The target is the GlcG protein of a Dehalococcoidia bacterium, or possibly one domain of it, and the binder is a nanobody.

Target sequence: MIEQQTLGLAEAEKAVTAMTEEASKGGRPMSMAVVDAWGNLISFARMNGASPLTARMAINKAYTAASFGIDTRNVNQWFKDAGKDVAWYDDHRLTVIHGGVAIRTKEGTLVGAIGTSGRHEDEDEALALVGKKALEDDI

Starting nanobody: EVKLVESGGGLVQPGGSLRLSCAASGSIFSKLAVGWYRQTPGKQRDLVADIDSEGDIYYGDSVKGRFTISRDNTKNTVYLQMNSLKPEDTAVYYCYGSLGFSKHYWGQGTQVTVSS

In silico complex, binder last:
């Protein structure tokens, strides 16, 4: 029997609310997702007008960040440095596009991840970091 | 600080064309995502089109194929070419710019009226 600390619904909803409020200030509509320590979806929002692709991509970026325990920017760099292809993992949910952000406690425990999609991948990542910052007092 | 000033609005018949311009002050224009919103009385502003700092373009569904957005970073200007105008395109059109999530800039708006 092992125990695993993970984000819960309250933390996930807090992050989604912060991201929705920030993205609502202007620009293209986006999707945002929060997953637990195992990459399972906890909470999700799709702004009106965000395409179905953004919904899938937000979830996949969150899933990937949780699965590797690092931001998808760093997953991308790891595959490049290793000379490996993410397709070899045979998991179609994995993506190396920026916008997935791993969430860790102060002690370094992976507790989940955030993913967003709808704009340039660096803006997607910036919005995910808004969600992470909203949790700074909880983790 | 960035100031955005729209021009080119006016009255036009259905099927006609207008070109909107938005001139930006300041040195950071090339770093902005820039575009156009429109608003009718009693409704929220709708994103019509934008173009990011790398040239990637987004159009709202109701204007695809009829409107064209472009930018000229040497003139600090964003353009909206509106063709095949319909009465439902009647609105106040706002120029919009953003620098990521840190700064948001709005113009004062220009009226476009499509009517016989």

Residues are numbered sequentially along each chain, not by an antibody scheme. The site on the target includes a loop from Gly26 to Met30, the loop residues Arg119 and His120, and helical surface that includes Glu22, Ala23, Lys25, Glu123, Ala126 and Leu127.

All structures and binding effects described here are computed predictions, not laboratory measurements. Each mutant is made from, and compared with, the template, meaning the best nanobody so far.

## Tyrosine 58 to phenylalanine

In CDR2, Tyr58 rests against the target's Arg28. What happens when it becomes phenylalanine?

The edit is predicted to be harmless but brings no gain, so the template stays. Phe58 lies against Arg28 and neighbouring Pro29, suggesting that the hydroxyl is dispensable.

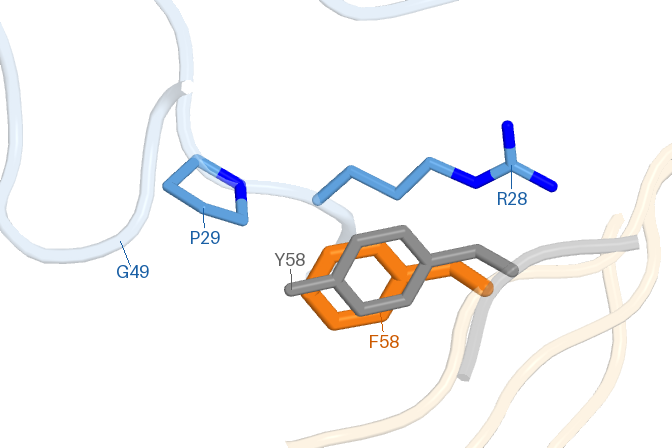
Tyrosine 58 (gray) to phenylalanine (orange), with the target's Arg28, Pro29 and Gly49 in blue. These views use one predicted model apiece and draw its polar contacts as dashes; a bond that most other predictions lack is treated as absent in the text.

## Aspartate 50 to arginine

Asp50 in CDR2 forms a salt bridge with the target's Arg28. How does arginine fare in its place?

The modelled interaction gets weaker. No reliable pose emerges, plausibly because two positive charges replace an attracting pair.

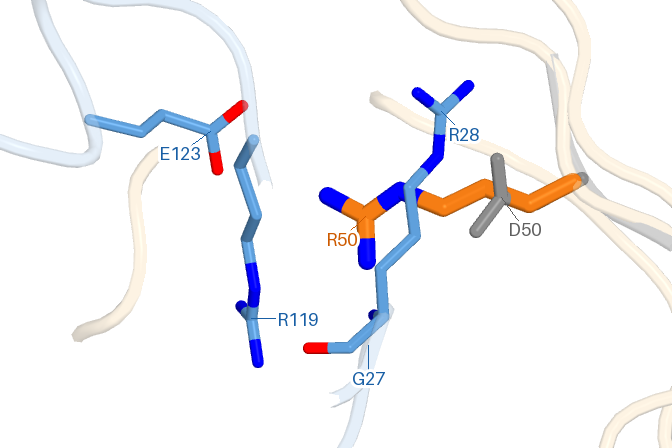
Aspartate 50 to arginine, overlaid on the template's pose, near target Gly27, Arg28, Arg119 and Glu123.

## Tyrosine 96 to threonine

Tyr96 in CDR3 covers the target's Gly26 and Gly27 and hydrogen-bonds to the Gly27 backbone. What does threonine do here?

It is predicted to be harmful, and the mutant's placement is uncertain. Threonine also has a hydroxyl, but is probably too short to reach the loop.

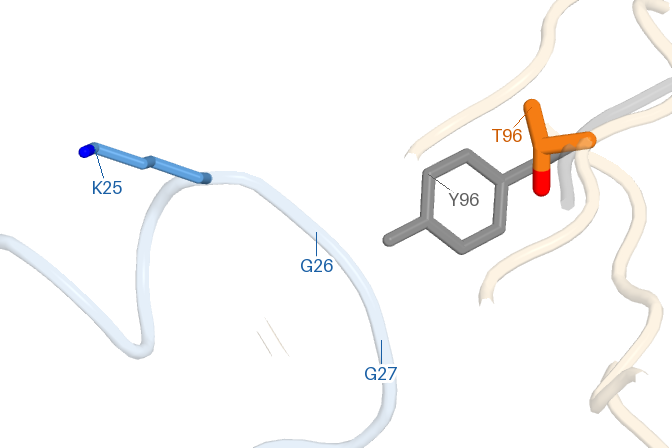
Tyrosine 96 to threonine, beside target Lys25, Gly26 and Gly27.

## Glutamate 54 to phenylalanine

Glu54 in CDR2 leans on the target's His120 and hydrogen-bonds to it. What follows a swap to phenylalanine?

The modelled interaction gets stronger, and this mutant becomes the template. Phe54 gives up the hydrogen bond but stays against His120, so contact between two rings may be worth more than that bond.

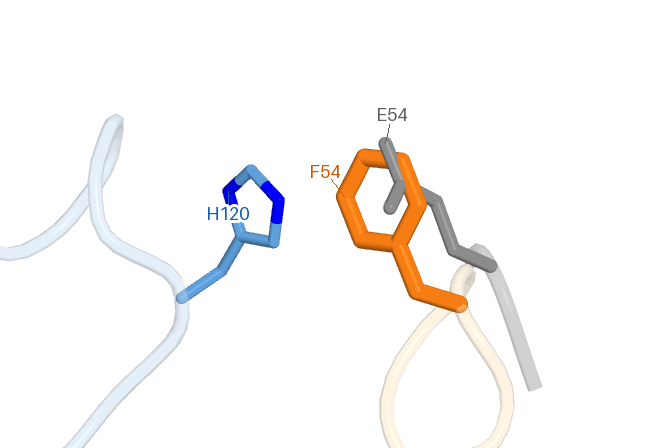
Glutamate 54 to phenylalanine, beside target His120.

## Phenylalanine 101 to threonine

Phe101 in CDR3 nestles among the target's Glu22, Ala23, Met30, Arg119, Glu123, Ala126 and Leu127. How does threonine compare?

The modelled interaction weakens, and no dependable pose is found. A small polar residue probably leaves this partly nonpolar patch underfilled.

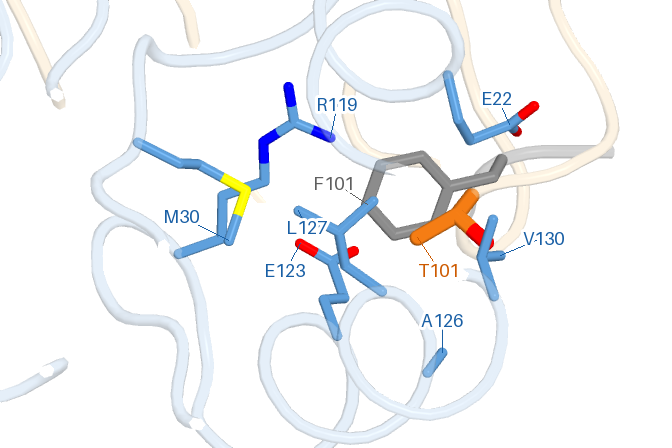
Phenylalanine 101 to threonine, among target residues including Met30, Ala126 and Leu127.

## Positions 58 and 101

Tyr58 now touches the target's Arg28 and Pro29, while Phe101 occupies its patch. What comes of pairing tyrosine 58 to phenylalanine with phenylalanine 101 to lysine?

The pair is predicted to be very harmful, leaving the pose unresolved. Lysine is the likelier cause, since the edit at 58 is neutral in the starting design and burying a charge is costly, but it is not tested alone.

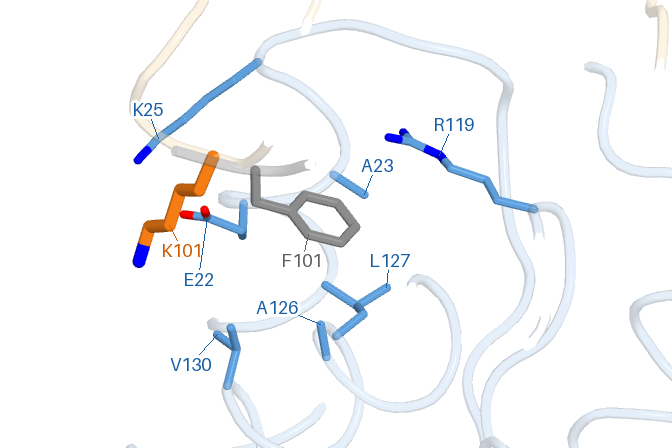
Phenylalanine 101 to lysine, overlaid on the template's pose, near target Glu22, Arg119 and Leu127.

## Phenylalanine 101 to asparagine

What if asparagine replaces the Phe101 ring that meets the target's Met30, Leu127 and their neighbours?

The modelled interaction gets much weaker, and the nanobody cannot be placed with confidence. A short amide presumably cannot supply the ring's broad nonpolar surface.

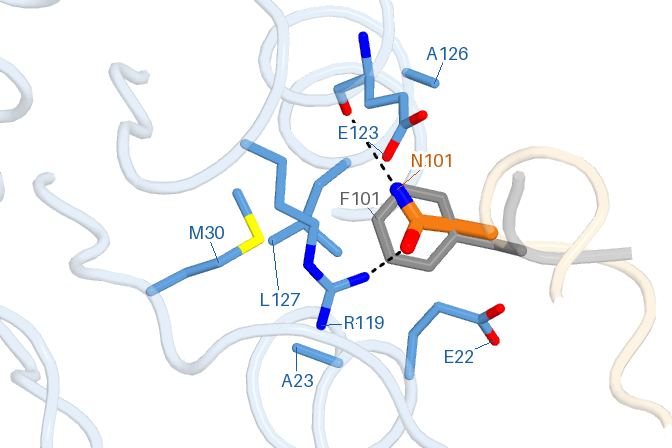
Phenylalanine 101 to asparagine, among target residues including Ala23, Met30 and Leu127.

## Tyrosine 58 to tryptophan

Tyr58 lies along the target's Arg28 and Pro29. What is the effect of tryptophan?

This edit is predicted to be helpful and joins the template. Trp58 has the same two partners, and its larger ring system may cover them better than either tyrosine or phenylalanine does.

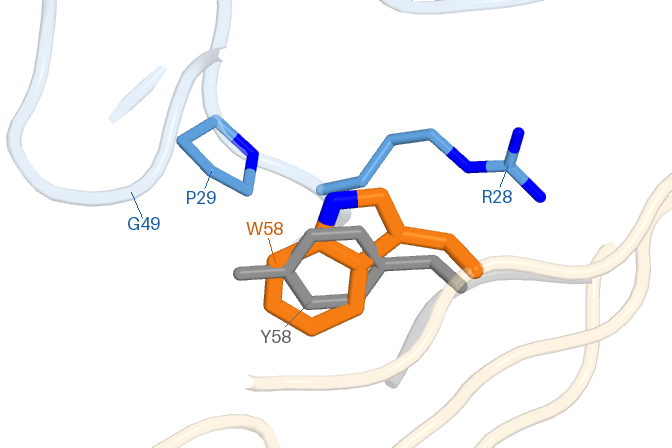
Tyrosine 58 to tryptophan, beside target Arg28, Pro29 and Gly49.

## Phenylalanine 54 to valine

Phe54 sits against the target's His120. How does valine, also nonpolar, perform?

With valine the modelled interaction gets weaker. Val54 keeps no lasting contact with the target, which suggests that nonpolar character is of little use without reach.

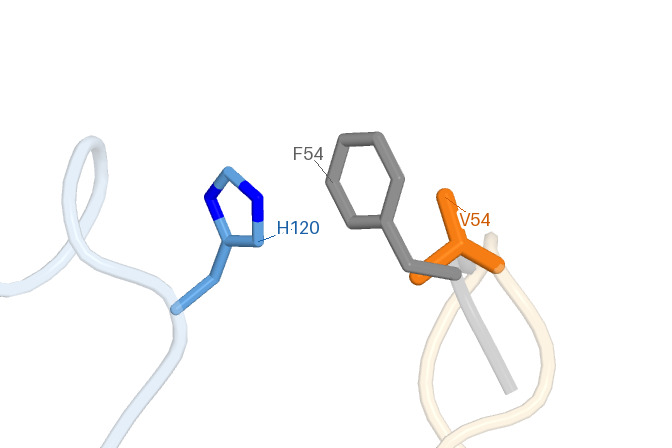
Phenylalanine 54 to valine, with target His120.

## Isoleucine 51 to proline

Ile51 in CDR2 only grazes the target's Arg28. What does proline do there?

Proline is predicted to be very harmful, and no trustworthy pose remains. So slight a contact hardly explains this. Proline lacks a backbone NH and may distort the strand carrying the binder's Asp50.

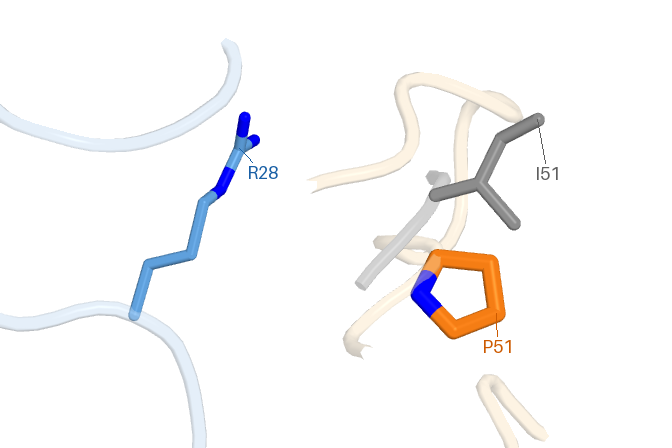
Isoleucine 51 to proline, with target Arg28.

## Positions 57 and 101

Ile57 in CDR2 brushes the target's Arg28, and Phe101 fills the patch around the target's Leu127. What results from isoleucine 57 to arginine plus phenylalanine 101 to arginine?

The modelled interaction becomes far weaker, with no settled pose. Losing the ring fits the other results at 101, although the two edits cannot be separated here.

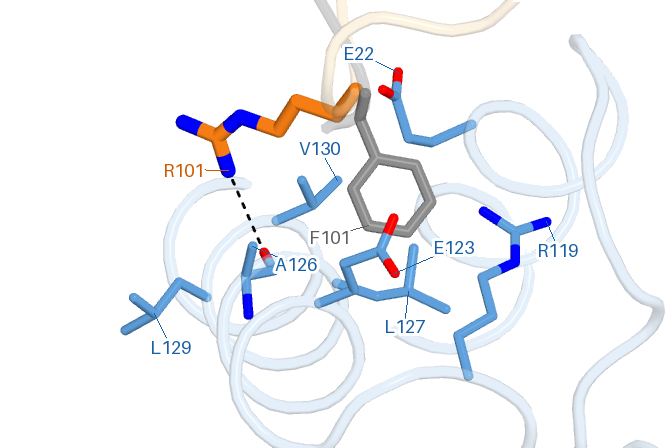
Phenylalanine 101 to arginine, near target residues including Glu22, Glu123 and Leu127.

## Aspartate 52 to phenylalanine

Asp52 in CDR2 makes only glancing contact with the target's Arg28 and His120. How does a phenylalanine fare?

It is predicted to be strongly harmful. The pose is too uncertain to show why, but the ring may crowd the interface, or the negative charge may matter near Arg28.

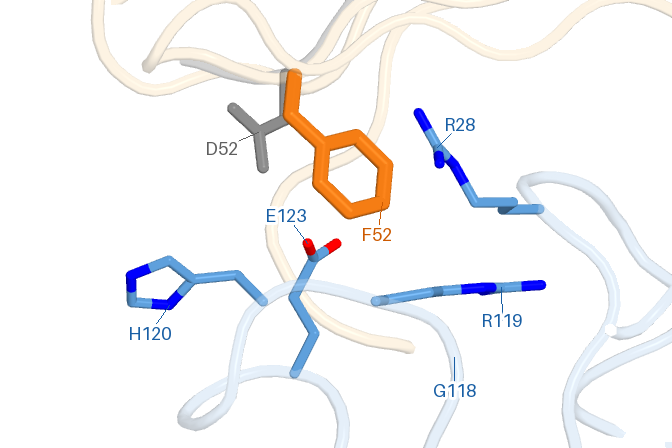
Aspartate 52 to phenylalanine, near target residues including Arg28, Arg119 and His120.

## Isoleucine 51 to lysine

Ile51 scarcely reaches the target's Arg28. What happens with lysine?

The modelled interaction is essentially unchanged, and the template keeps isoleucine. Lys51 is just as marginal a contact, so proline's cost here probably comes from the backbone.

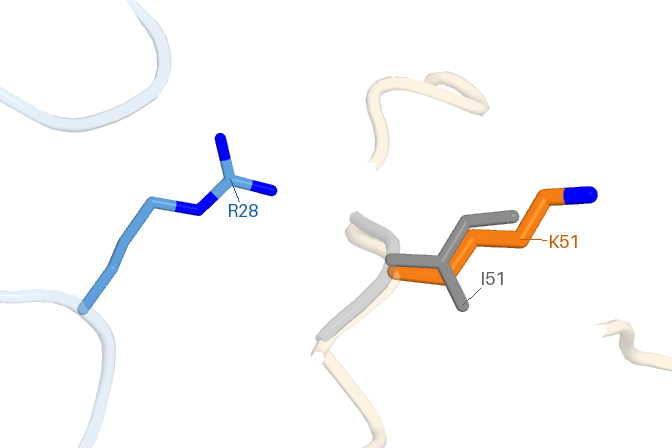
Isoleucine 51 to lysine, with target Arg28.

## Phenylalanine 54 to aspartate

What if aspartate replaces the Phe54 ring that rests on the target's His120?

The edit is predicted to be harmful. Asp54 hydrogen-bonds to His120, but as with glutamate, that bond seems to offer less than an aromatic face.

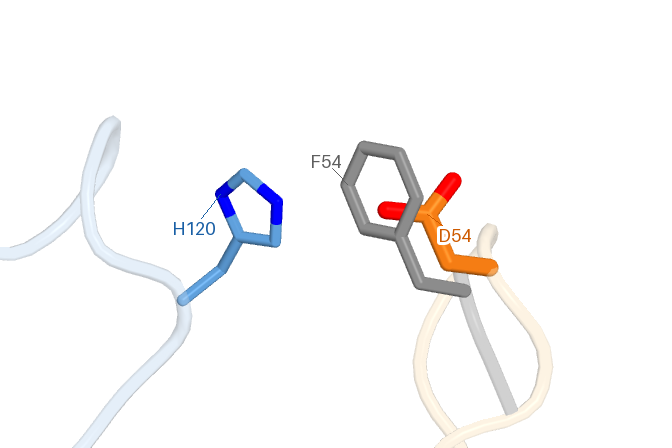
Phenylalanine 54 to aspartate, beside target His120.

## Positions 57 and 99

Ile57 lightly touches the target's Arg28, and Leu99 in CDR3 has no consistent target partner. What do isoleucine 57 to glutamine and leucine 99 to glutamate do together?

The modelled interaction gets stronger, and both edits enter the template. Gln57 still only grazes Arg28 and Glu99 finds no steady partner. The contacts do not explain the gain, and neither edit can be credited alone.

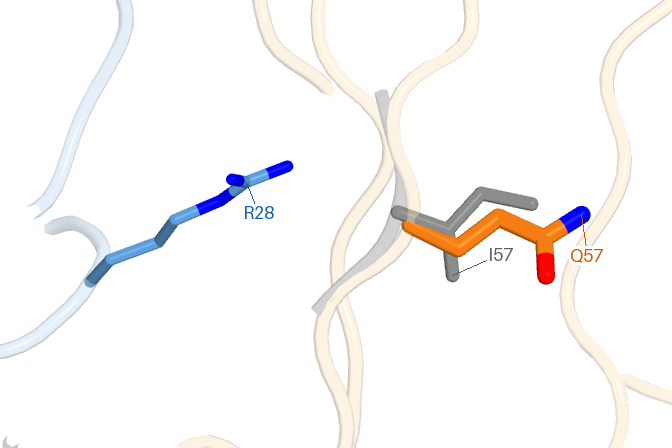
Isoleucine 57 to glutamine, with target Arg28.

## Aspartate 50 to isoleucine

Asp50 lies against the target's Arg28 and pairs with its charge. How does isoleucine compare?

The modelled interaction gets much weaker. Ile50 holds no steady contact and the pose shifts: the binder's Leu47 leaves the target's Gly27, and the binder's Asp56 loses its backbone hydrogen bond to Arg28. Together with the arginine result, this suggests that the salt bridge helps position the nanobody.

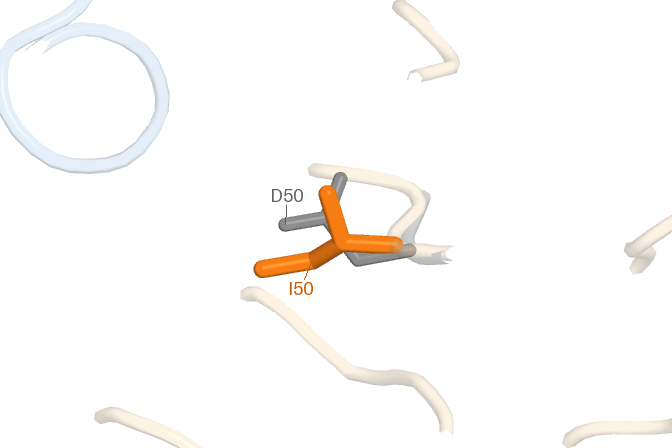
Aspartate 50 to isoleucine, with the template overlaid on the mutant's pose and no target residue close enough to draw.

## What the target wants

The best design carries glutamate 54 to phenylalanine, isoleucine 57 to glutamine, tyrosine 58 to tryptophan and leucine 99 to glutamate. Its modelled interaction is far stronger than the starting nanobody's, and its interface is predicted with moderate confidence.

Final nanobody: EVKLVESGGGLVQPGGSLRLSCAASGSIFSKLAVGWYRQTPGKQRDLVADIDSFGDQWYGDSVKGRFTISRDNTKNTVYLQMNSLKPEDTAVYYCYGSEGFSKHYWGQGTQVTVSS

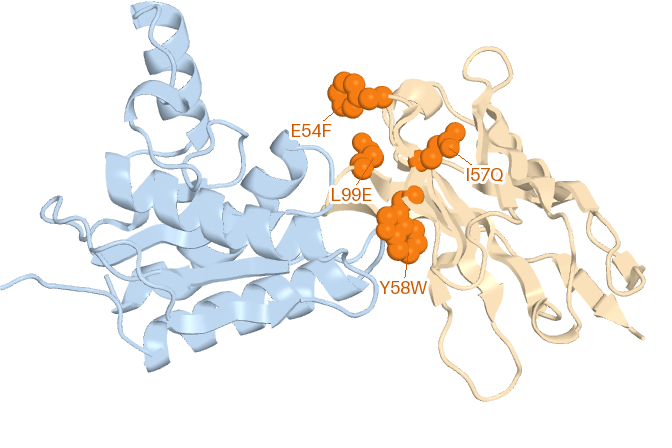
The final complex, with the target pale blue, the binder pale orange and the changed side chains as orange spheres.

The predictions favor a binder that surrounds the target's Arg28, with salt bridges from Asp50 and Asp56 and a large ring at 58 that also covers the target's Pro29. They favor phenylalanine at 54 against the target's His120, and at 101 in the patch around the target's Met30 and Leu127. The binder's Tyr96 and Tyr37 hydrogen-bond to the target's Gly27 backbone, while its Leu47 and His104 touch the target's Gly27 and Lys25, respectively. Positions 37, 47, 56 and 104 are never edited, so their roles rest on contacts alone.

Polar side chains appear acceptable at 51, 57 and 99. The predictions argue against removing the acid at 50, placing proline at 51 or a bulky ring at 52, shortening the side chains at 54 or 96, and putting polar or positively charged residues at 101.